# Designing an antibody Fv against a copper chaperone

The target is a copper chaperone from a Chloroflexota bacterium.

Target sequence (residues written without a prefix): MWSKTFKVVDICCNNCVQIVKYQVGQVDGVTGVEVDVRTKKVTVQWRTPATWQQIGSRLEESGYPPGPELL

Starting Fv (heavy chain H: and light chain L:, each numbered sequentially): VH: EVQLVQSGAELKKPGESLKISCKASGYDFTKRWLVWVRQMPGEGLEWMGSIFPSSSNFRYSLSFEGRVTFSVDKSTTTAYLQWSSLKVSDSAIYYCARAPSPSDGGGALDPWGQGTLVTVSS VL: DIVMTQSPSSLSASVGDRVTITCRASQSVLFSLNWYQQKPGKAPKVLIYAASSLQSGIPSRFSGSGSGSHFTLTISSLQPEDFATYYCQETLNFAGVTFGQGTKVEIK

The predicted pose of the binder on its target:
């Protein structure tokens, strides 16, 4: 079980939150997605077969490229 | 001020290679997806694939995977579309277009390049 | 893969007519549906984005509606400059972009 928190600067509203949760949730192996619209922070939890590369690529493809990891 | 300027029309023979370009200006080329679209004579718009320059994330339509190659040159803010061996059926107009960003208020594919006419005939 | 089906494929209309074009998606695209106008020899031009948002500079006679898998473009009173081909386009993400087959609007 892996987890990563990062900023997505393009998150602007609740519609953005819904899109990010939907798109990341489509990646097989993602077990949780939390999005804070105020801080633009996203936390994703996952297991095999999901990888960070797949999650990051899905975010890019949706127009919400992830920023550097926050701890 | 945001512009996509494509290379000029091409007249080629079957079996020849070709590389056409789409030069971006007026925005951060690395922060936006760019798409390639084919339009065959008298036909509709057909998505060929998409490019995210900063990560070199290239996505091909199933119809074009293995048939064309995308590339980017970030220093010249230019995207490329390339064939190793043209067919007569590659005769079409090829467009590039910039994808929207949610942080800029969203939108559709805008702007579009002016199109590159490729004619392949024996 | 998402399949976008436009109907009709063509129509004939007179100036002043109300024109409705439909676009159906094979699966939900939420509200990520755009409409374009294209005239011969020109690149497509954005009319509507996000299903119902009017692009800046587009006349208010153009409107879009729908969500999920069923969408419409309406021209409330057709003008001479509106004779063109119209495309819907989904953009749920950029790993798969799909256009409808197009609807040609011709003068009657």
């Amino acid at each position: 079980m892996w987890s990563k928190t990062f900023k997505v600067v393009d998150i602007c509203c609740n519609n953005c939150v819904q899109i990010v949760k939907y798109q990341v949730g489509q990646v097989d192996g993602v077990t949780g997605v939390e999005v804070d619209v105020r801080t633009k922070k996203v936390t994703v939890q996952w297991r095999t077969p999901a990888t960070w590369q797949q999650i990051g690529s899905r975010l890019e493809e949706s127009g919400y490229p992830p920023g550097p990891e926050l701890l | 001020e945001v512009q996509l300027v494509q290379s000029g029309a091409e007249l080629k023979k079957p079996g020849e290679s070709l590389k056409i370009s789409c030069k971006a200006s007026g925005y951060d080329f690395t922060k936006r997806w760019l798409v390639w679209v084919r339009q065959m004579p008298g036909e509709g718009l057909e998505w060929m694939g998409s490019i995210f320059p900063s990560s070199s994330n290239f996505r091909y339509s199933l119809s074009f995977e293995g048939r064309v190659t995308f590339s980017v040159d970030k220093s010249t803010t230019t995207a490329y579309l390339q064939w190793s061996s043209l067919k007569v059926s590659d005769s079409a107009i090829y467009y590039c277009a910039r994808a929207p960003s949610p942080s800029d208020g969203g939108g559709a594919l805008d702007p579009w390049g002016q199109g590159t006419l490729v004619t392949v005939s024996s | 893969d998402i399949v976008m089906t436009q109907s009709p494929s063509s129509l004939s209309a007179s100036v002043g007519d109300r024109v409705t074009i439909t676009c159906r998606a094979s699966q939900s695209v939420l509200f990520s549906l755009n409409w374009y106008q294209q005239k011969p020899g020109k690149a497509p031009k954005v009319l509507i984005y996000a299903a119902s948002s009017l692009q800046s500079g587009i006349p208010s006679r153009f409107s879009g509606s729908g969500s999920g898998s069923h969408f419409t473009l309406t021209i409330s009173s057709l003008q001479p400059e509106d004779f063109a081909t119209y495309y819907c386009q989904e953009t749920l993400n950029f790993a798969g972009v799909t256009f409808g087959q197009g609807t040609k609007v011709e003068i009657k």

The structures and binding effects described here may be plausible, but all are computed predictions rather than measurements.

## Step 1: H:F52Y + L:N93D

Problem: What is the predicted net effect on binding of H:F52Y + L:N93D?

Solution: A net loss, so the starting design remains the baseline. H:F52 in CDR-H2 rests against E60 and P65, while L:N93 in CDR-L3 hydrogen-bonds to Q23 and lies against E61. The variant cannot be placed on the target with confidence. An aspartate beside E61 may be repelled, but the paired changes cannot be judged separately.

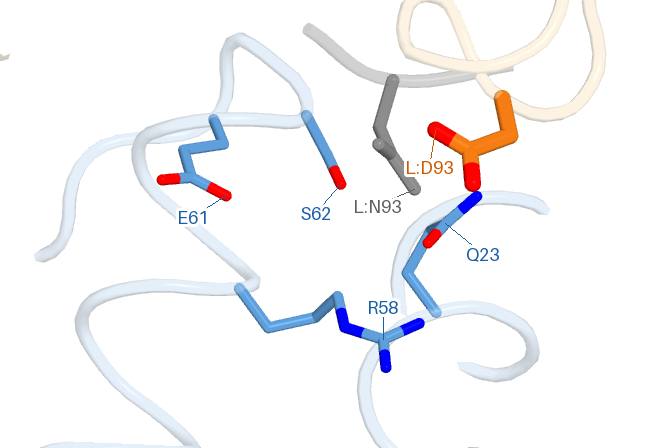
L:N93D near target Q23, R58, E61 and S62, with the old side chain gray, the new one orange and target residues blue. Dashes in these pictures mark polar contacts in a single prediction; the text goes by what most predictions agree on, which may be fewer bonds.

## Step 2: L:L30V

Problem: True or false: L:L30V changes predicted binding very little.

Solution: False; it deteriorates, and the baseline stands. L:L30 in CDR-L1 only grazes Y22, yet the shorter valine leaves no reliable model of the complex. So faint a contact does not readily explain the loss.

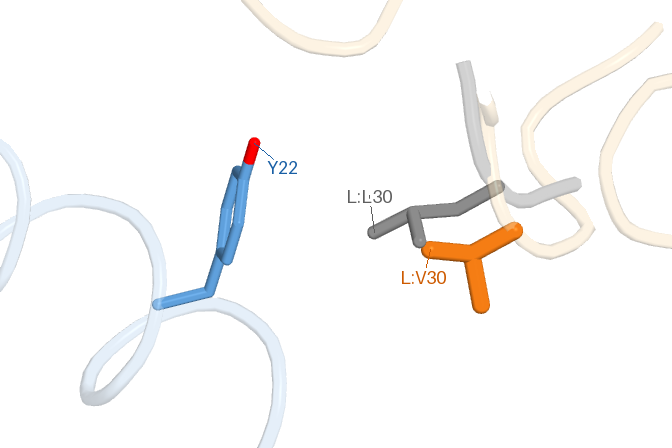
L:L30V beside target Y22.

## Step 3: H:F52Y + H:N57S

Problem: Say whether H:F52Y + H:N57S raises predicted binding.

Solution: It does, by a wide margin, and becomes the baseline. H:Y52 stays against E60 but leaves P65, and H:S57 preserves the asparagine's hydrogen bond to E60. Elsewhere, H:R59 settles against E61, L:N93 meets S62 and the L:S28 backbone bonds to Y22, while H:S103 loses its bond to D10. The smaller serine may make room for tyrosine, though neither change can take the credit alone.

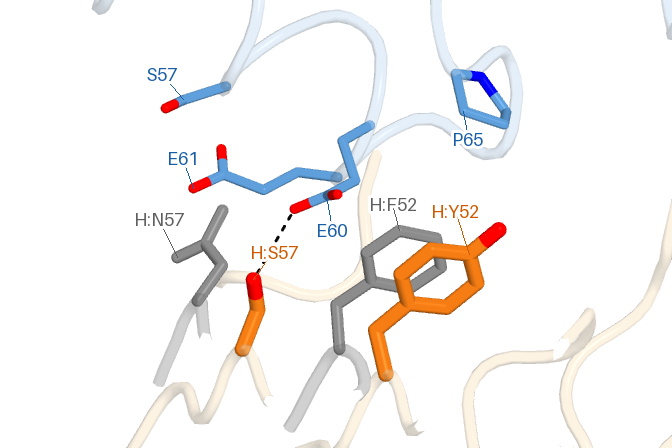
H:F52Y + H:N57S near target S57, E60, E61 and P65.

## Step 4: H:Y52F + L:N93Y

Problem: What is the net effect of H:Y52F + L:N93Y on modelled binding?

Solution: A large loss, and neither change is kept. In the baseline, H:Y52 leans on E60 and L:N93 on E61 and S62; the variant has no trustworthy placement. The missing heavy-chain hydroxyl, the bulky new light-chain ring or both could be responsible.

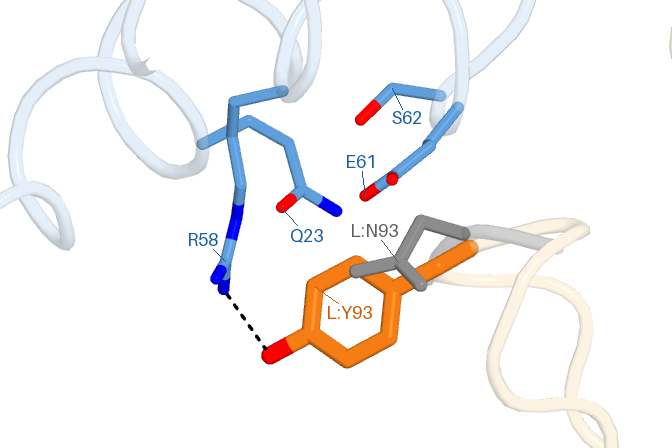
L:N93Y near target Q23, R58, E61 and S62.

## Step 5: L:S32A

Problem: True or false: L:S32A makes little difference to predicted binding.

Solution: False; it improves, and the change joins the baseline. Serine and alanine both just brush I19 from CDR-L1, and H:S103 regains its hydrogen bond to D10. A small nonpolar group may suit the neighboring isoleucine better than a hydroxyl, although the local contact hardly changes.

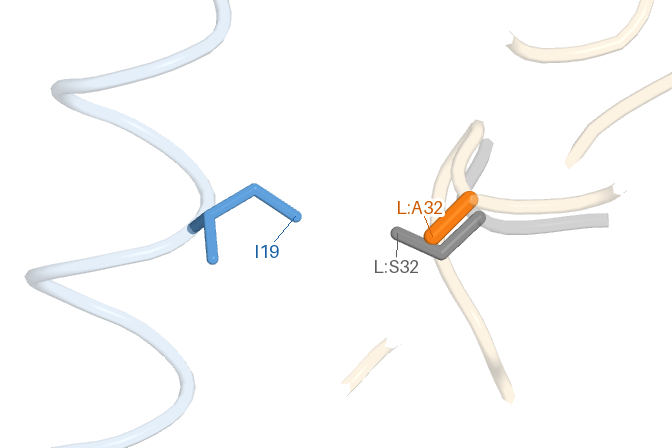
L:S32A beside target I19.

## Step 6: H:R59L

Problem: Say whether H:R59L is expected to strengthen binding.

Solution: It isn't; predicted binding falls sharply, and the arginine stays. H:R59 in CDR-H2 lies along E61 and forms a salt bridge with it. With leucine, no dependable binding arrangement emerges. The likely reason is that a shorter, uncharged side chain cannot partner the glutamate.

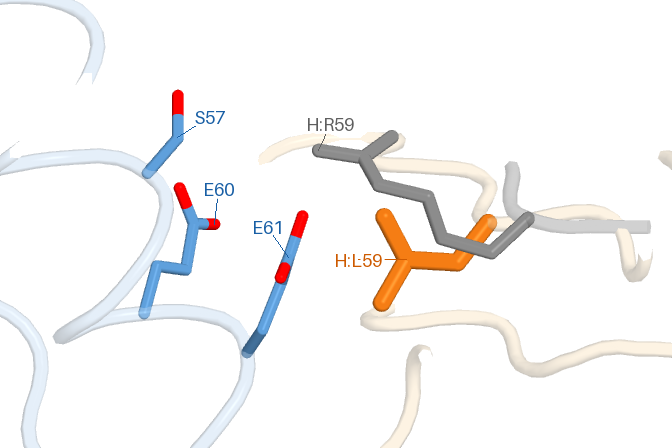
H:R59L near target S57, E60 and E61.

## Step 7: L:A32F + L:N93S

Problem: How does L:A32F + L:N93S affect predicted binding overall?

Solution: It brings a large loss, so the baseline holds. L:F32 presses against I19 where alanine only brushed it, but L:L30 loses that same partner. L:S93 keeps just a faint touch on E61, whereas asparagine sat against E61 and S62. A new bond from the L:L92 backbone to Q23 does not compensate. The ring may displace its neighbor, or serine may be too short.

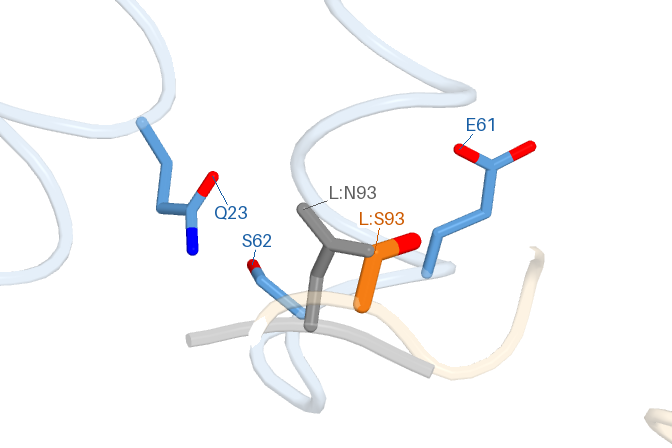
L:N93S near target Q23, E61 and S62.

## Step 8: L:L30F

Problem: True or false: L:L30F leaves modelled binding much as it was.

Solution: False; it weakens, and leucine is retained. L:L30 now nestles against I19 and Y22, whereas phenylalanine meets Q18 and Y22. L:Q27 gains a hydrogen bond to Y22, but L:S28 and L:L92 lose their contacts with it. Since valine also fared worse, leucine's size and shape seem to suit this helix.

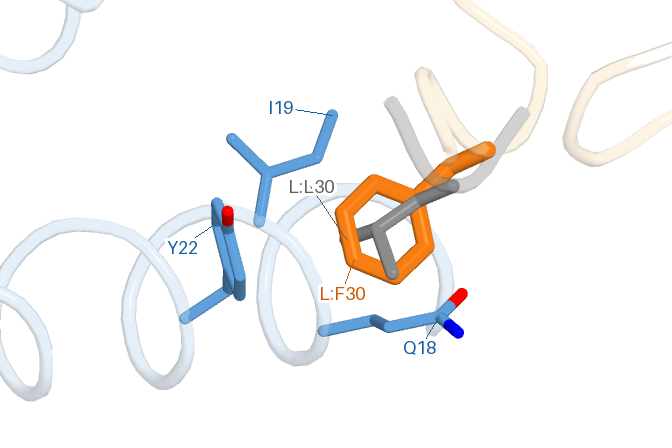
L:L30F near target Q18, I19 and Y22.

## Step 9: H:P100T

Problem: Say whether H:P100T raises predicted binding.

Solution: It does, giving a new baseline. Neither proline nor threonine makes lasting contact with the target from this CDR-H3 position. However, H:R32 gains a salt bridge to D10, H:Y52 reaches P65, and H:S103 trades its bond to D10 for contact with C12. The L:S28 bond to Y22 and the L:N93 contact with S62 disappear. Removing proline's backbone constraint may let the loops settle differently.

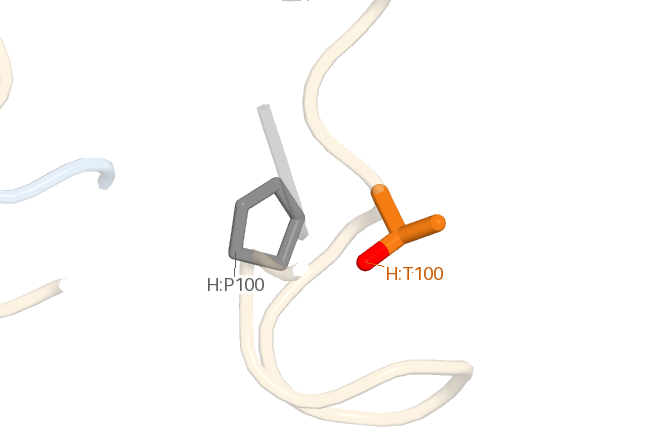
H:P100T, with no target residue close enough to be drawn.

## Step 10: H:R32L + L:F31R

Problem: What is the computed net effect on binding of H:R32L + L:F31R?

Solution: A large loss, and both changes are dropped. In CDR-H1, leucine gives up the H:R32 salt bridge to D10. In CDR-L1, L:F31 covered N15, Q18 and I19, but arginine only skims N15. H:P102 picks up G63, to little avail. Losing either the charge pair or the ring's broad face could explain the result.

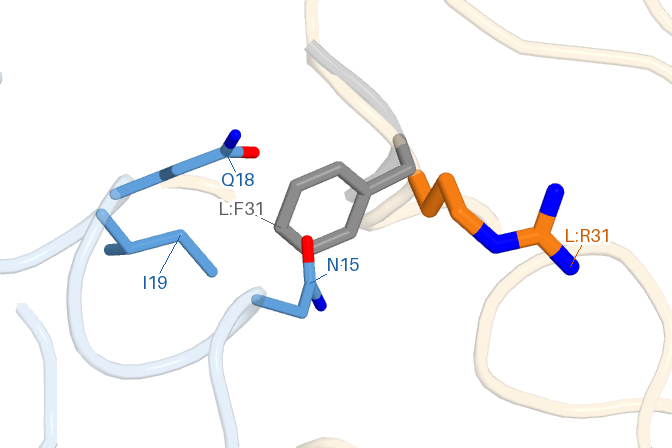
L:F31R near target N15, Q18 and I19.

## Step 11: L:L92H

Problem: True or false: L:L92H has little effect on predicted binding.

Solution: False; it deteriorates greatly, and the baseline is unchanged. The L:L92 backbone hydrogen-bonds to Q23, while histidine makes only glancing contact with Q23 and S62. H:P102 gains G63, but H:R59 no longer lies snugly against E61. The leucine side chain may hold CDR-L3 where its backbone can bond.

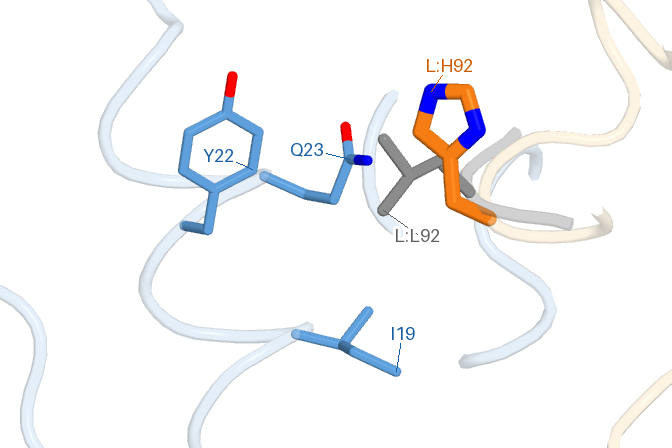
L:L92H near target I19, Y22 and Q23.

## Step 12: H:S55I + L:L30V

Problem: Say whether H:S55I + L:L30V improves modelled binding.

Solution: It doesn't; it lowers it steeply, and the pair is set aside. L:V30 keeps leucine's contacts with I19 and Y22, but H:I55 cannot make serine's hydrogen bond to E60. Nearby, H:S57 also loses its bond to E60, H:Y52 leaves P65 and H:R59 loosens against E61. This points toward isoleucine disturbing CDR-H2, though L:L30V was unfavorable alone in step 2 and may contribute.

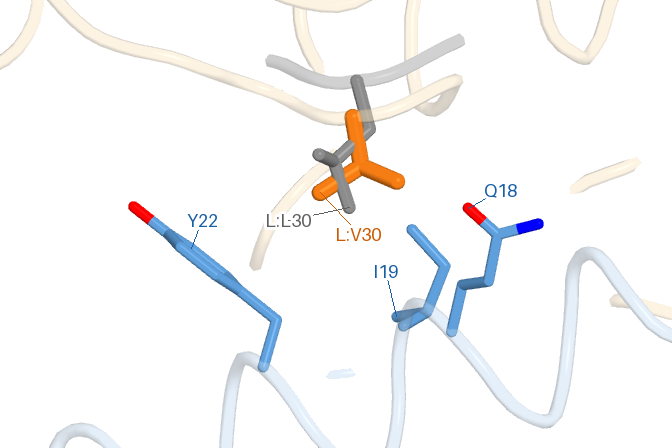
L:L30V near target Q18, I19 and Y22.

## Step 13: L:N93Y

Problem: What is the predicted net effect on binding of L:N93Y alone?

Solution: A large loss, so asparagine stays. Tyrosine keeps the contact with E61, hydrogen-bonds to it and reaches R58. L:F94 also meets S62 and G63, and L:A95 forms a backbone bond with E61, while H:R59 loses its close fit against that residue. The ring may crowd the arginine, but the contacts explain the size of the drop poorly. A longer list of contacts need not mean a better design.

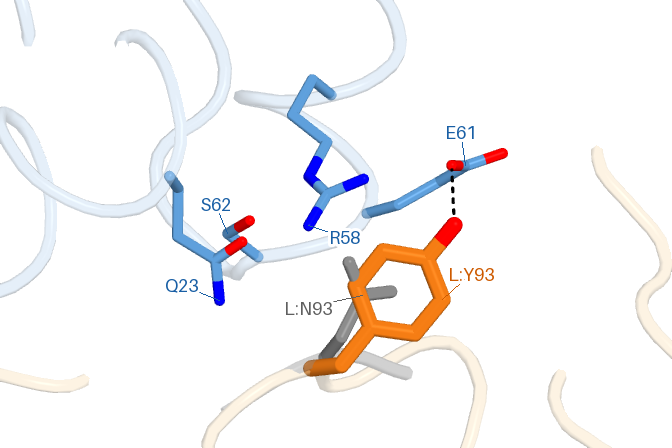
L:N93Y near target Q23, R58, E61 and S62.

## Step 14: L:F31Y

Problem: True or false: L:F31Y changes predicted binding very little.

Solution: True, and the baseline keeps phenylalanine. Tyrosine still covers N15 and I19, gives up Q18 and hydrogen-bonds to the backbone of N15 and C16. The ring seems to be what matters, with the hydroxyl's bonds perhaps only repaying the cost of taking it out of water.

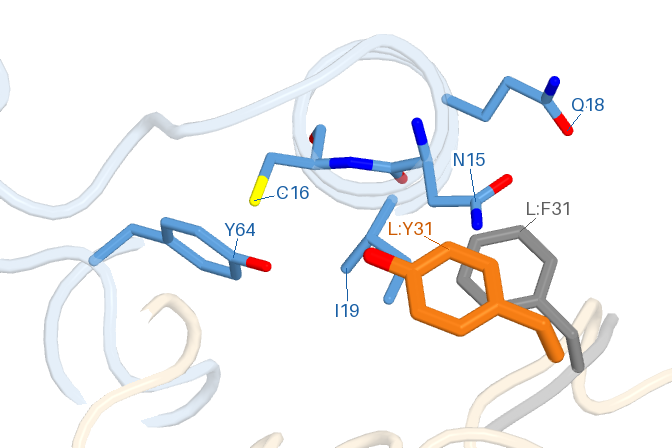
L:F31Y near target N15, C16, Q18, I19 and Y64.

## Step 15: L:L92N

Problem: Say whether L:L92N raises computed binding strength.

Solution: It doesn't; it lowers it markedly, and leucine remains. The baseline's backbone bond from L:L92 to Q23 gives way to a complex too uncertain to interpret. Asparagine has the same backbone, so, as with histidine, the loss suggests that the nonpolar side chain supports the loop.

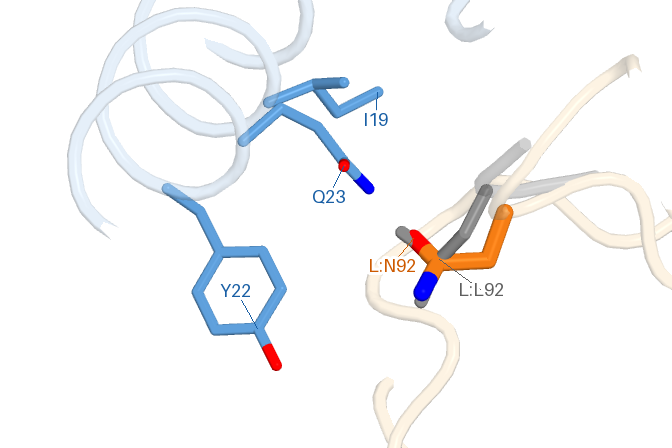
L:L92N near target I19, Y22 and Q23.

## Step 16: H:W33H

Problem: What net effect does H:W33H have on predicted binding?

Solution: A net loss, and tryptophan is kept. H:W33 in CDR-H1 spans E60 and E61 and hydrogen-bonds to the E60 backbone. Histidine retains only E61; L:N93 gains S62, but H:R59 fits less closely against E61. The smaller ring probably lacks the reach to serve both glutamates.

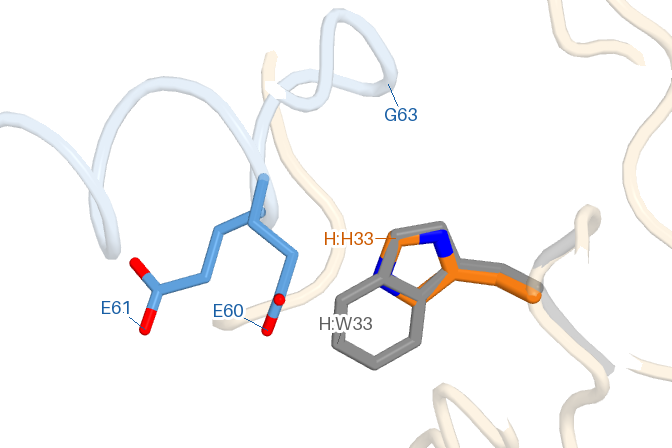
H:W33H near target E60, E61 and G63.

## The final design

The best design is the baseline from step 9, carrying H:F52Y + H:N57S + H:P100T + L:S32A. It is predicted to bind far better than the start, with moderate confidence in the modelled interface.

Final sequences: VH: EVQLVQSGAELKKPGESLKISCKASGYDFTKRWLVWVRQMPGEGLEWMGSIYPSSSSFRYSLSFEGRVTFSVDKSTTTAYLQWSSLKVSDSAIYYCARATSPSDGGGALDPWGQGTLVTVSS VL: DIVMTQSPSSLSASVGDRVTITCRASQSVLFALNWYQQKPGKAPKVLIYAASSLQSGIPSRFSGSGSGSHFTLTISSLQPEDFATYYCQETLNFAGVTFGQGTKVEIK

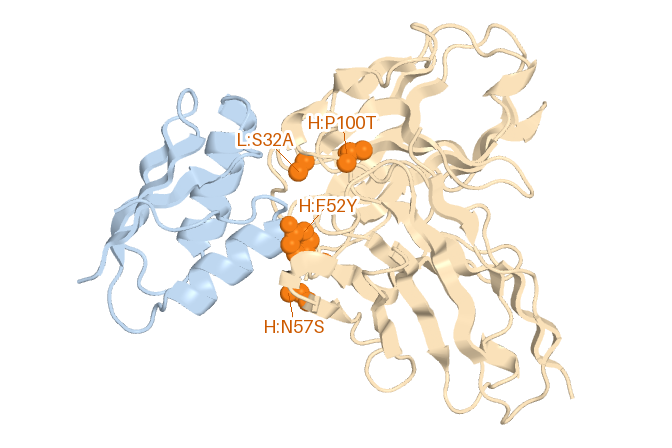
The final complex, with the target pale blue, the binder pale orange and side chains that differ from the start as orange spheres.

## What this target wants

The predictions favor an interface centered on E60 and E61. Around E60, they favor small hydrogen-bonding side chains at H:S55 and H:S57, alongside the aromatic H:Y52 and the broad ring of H:W33. E61 is best served by the long, positive H:R59, the compact, neutral L:N93 and the backbone of L:F94. In the best model, H:R32 also pairs with D10 while CDR-H3 rests against D10, C12 and Y64.

Along the helix from N15 to Q23, the predictions favor leucine at L:30 and L:92, phenylalanine or tyrosine at L:31, and a small alanine at L:32. Away from direct contact, threonine is preferred to proline at H:100.

They argue against removing the H:R59 charge, shrinking H:W33, resizing L:L30, making L:L92 polar or putting a bulky tyrosine at L:93. Nonpolar replacements for H:R32 and H:S55, arginine at L:31, phenylalanine at L:32 and aspartate or serine at L:93 also look unpromising, though each appears only alongside another change.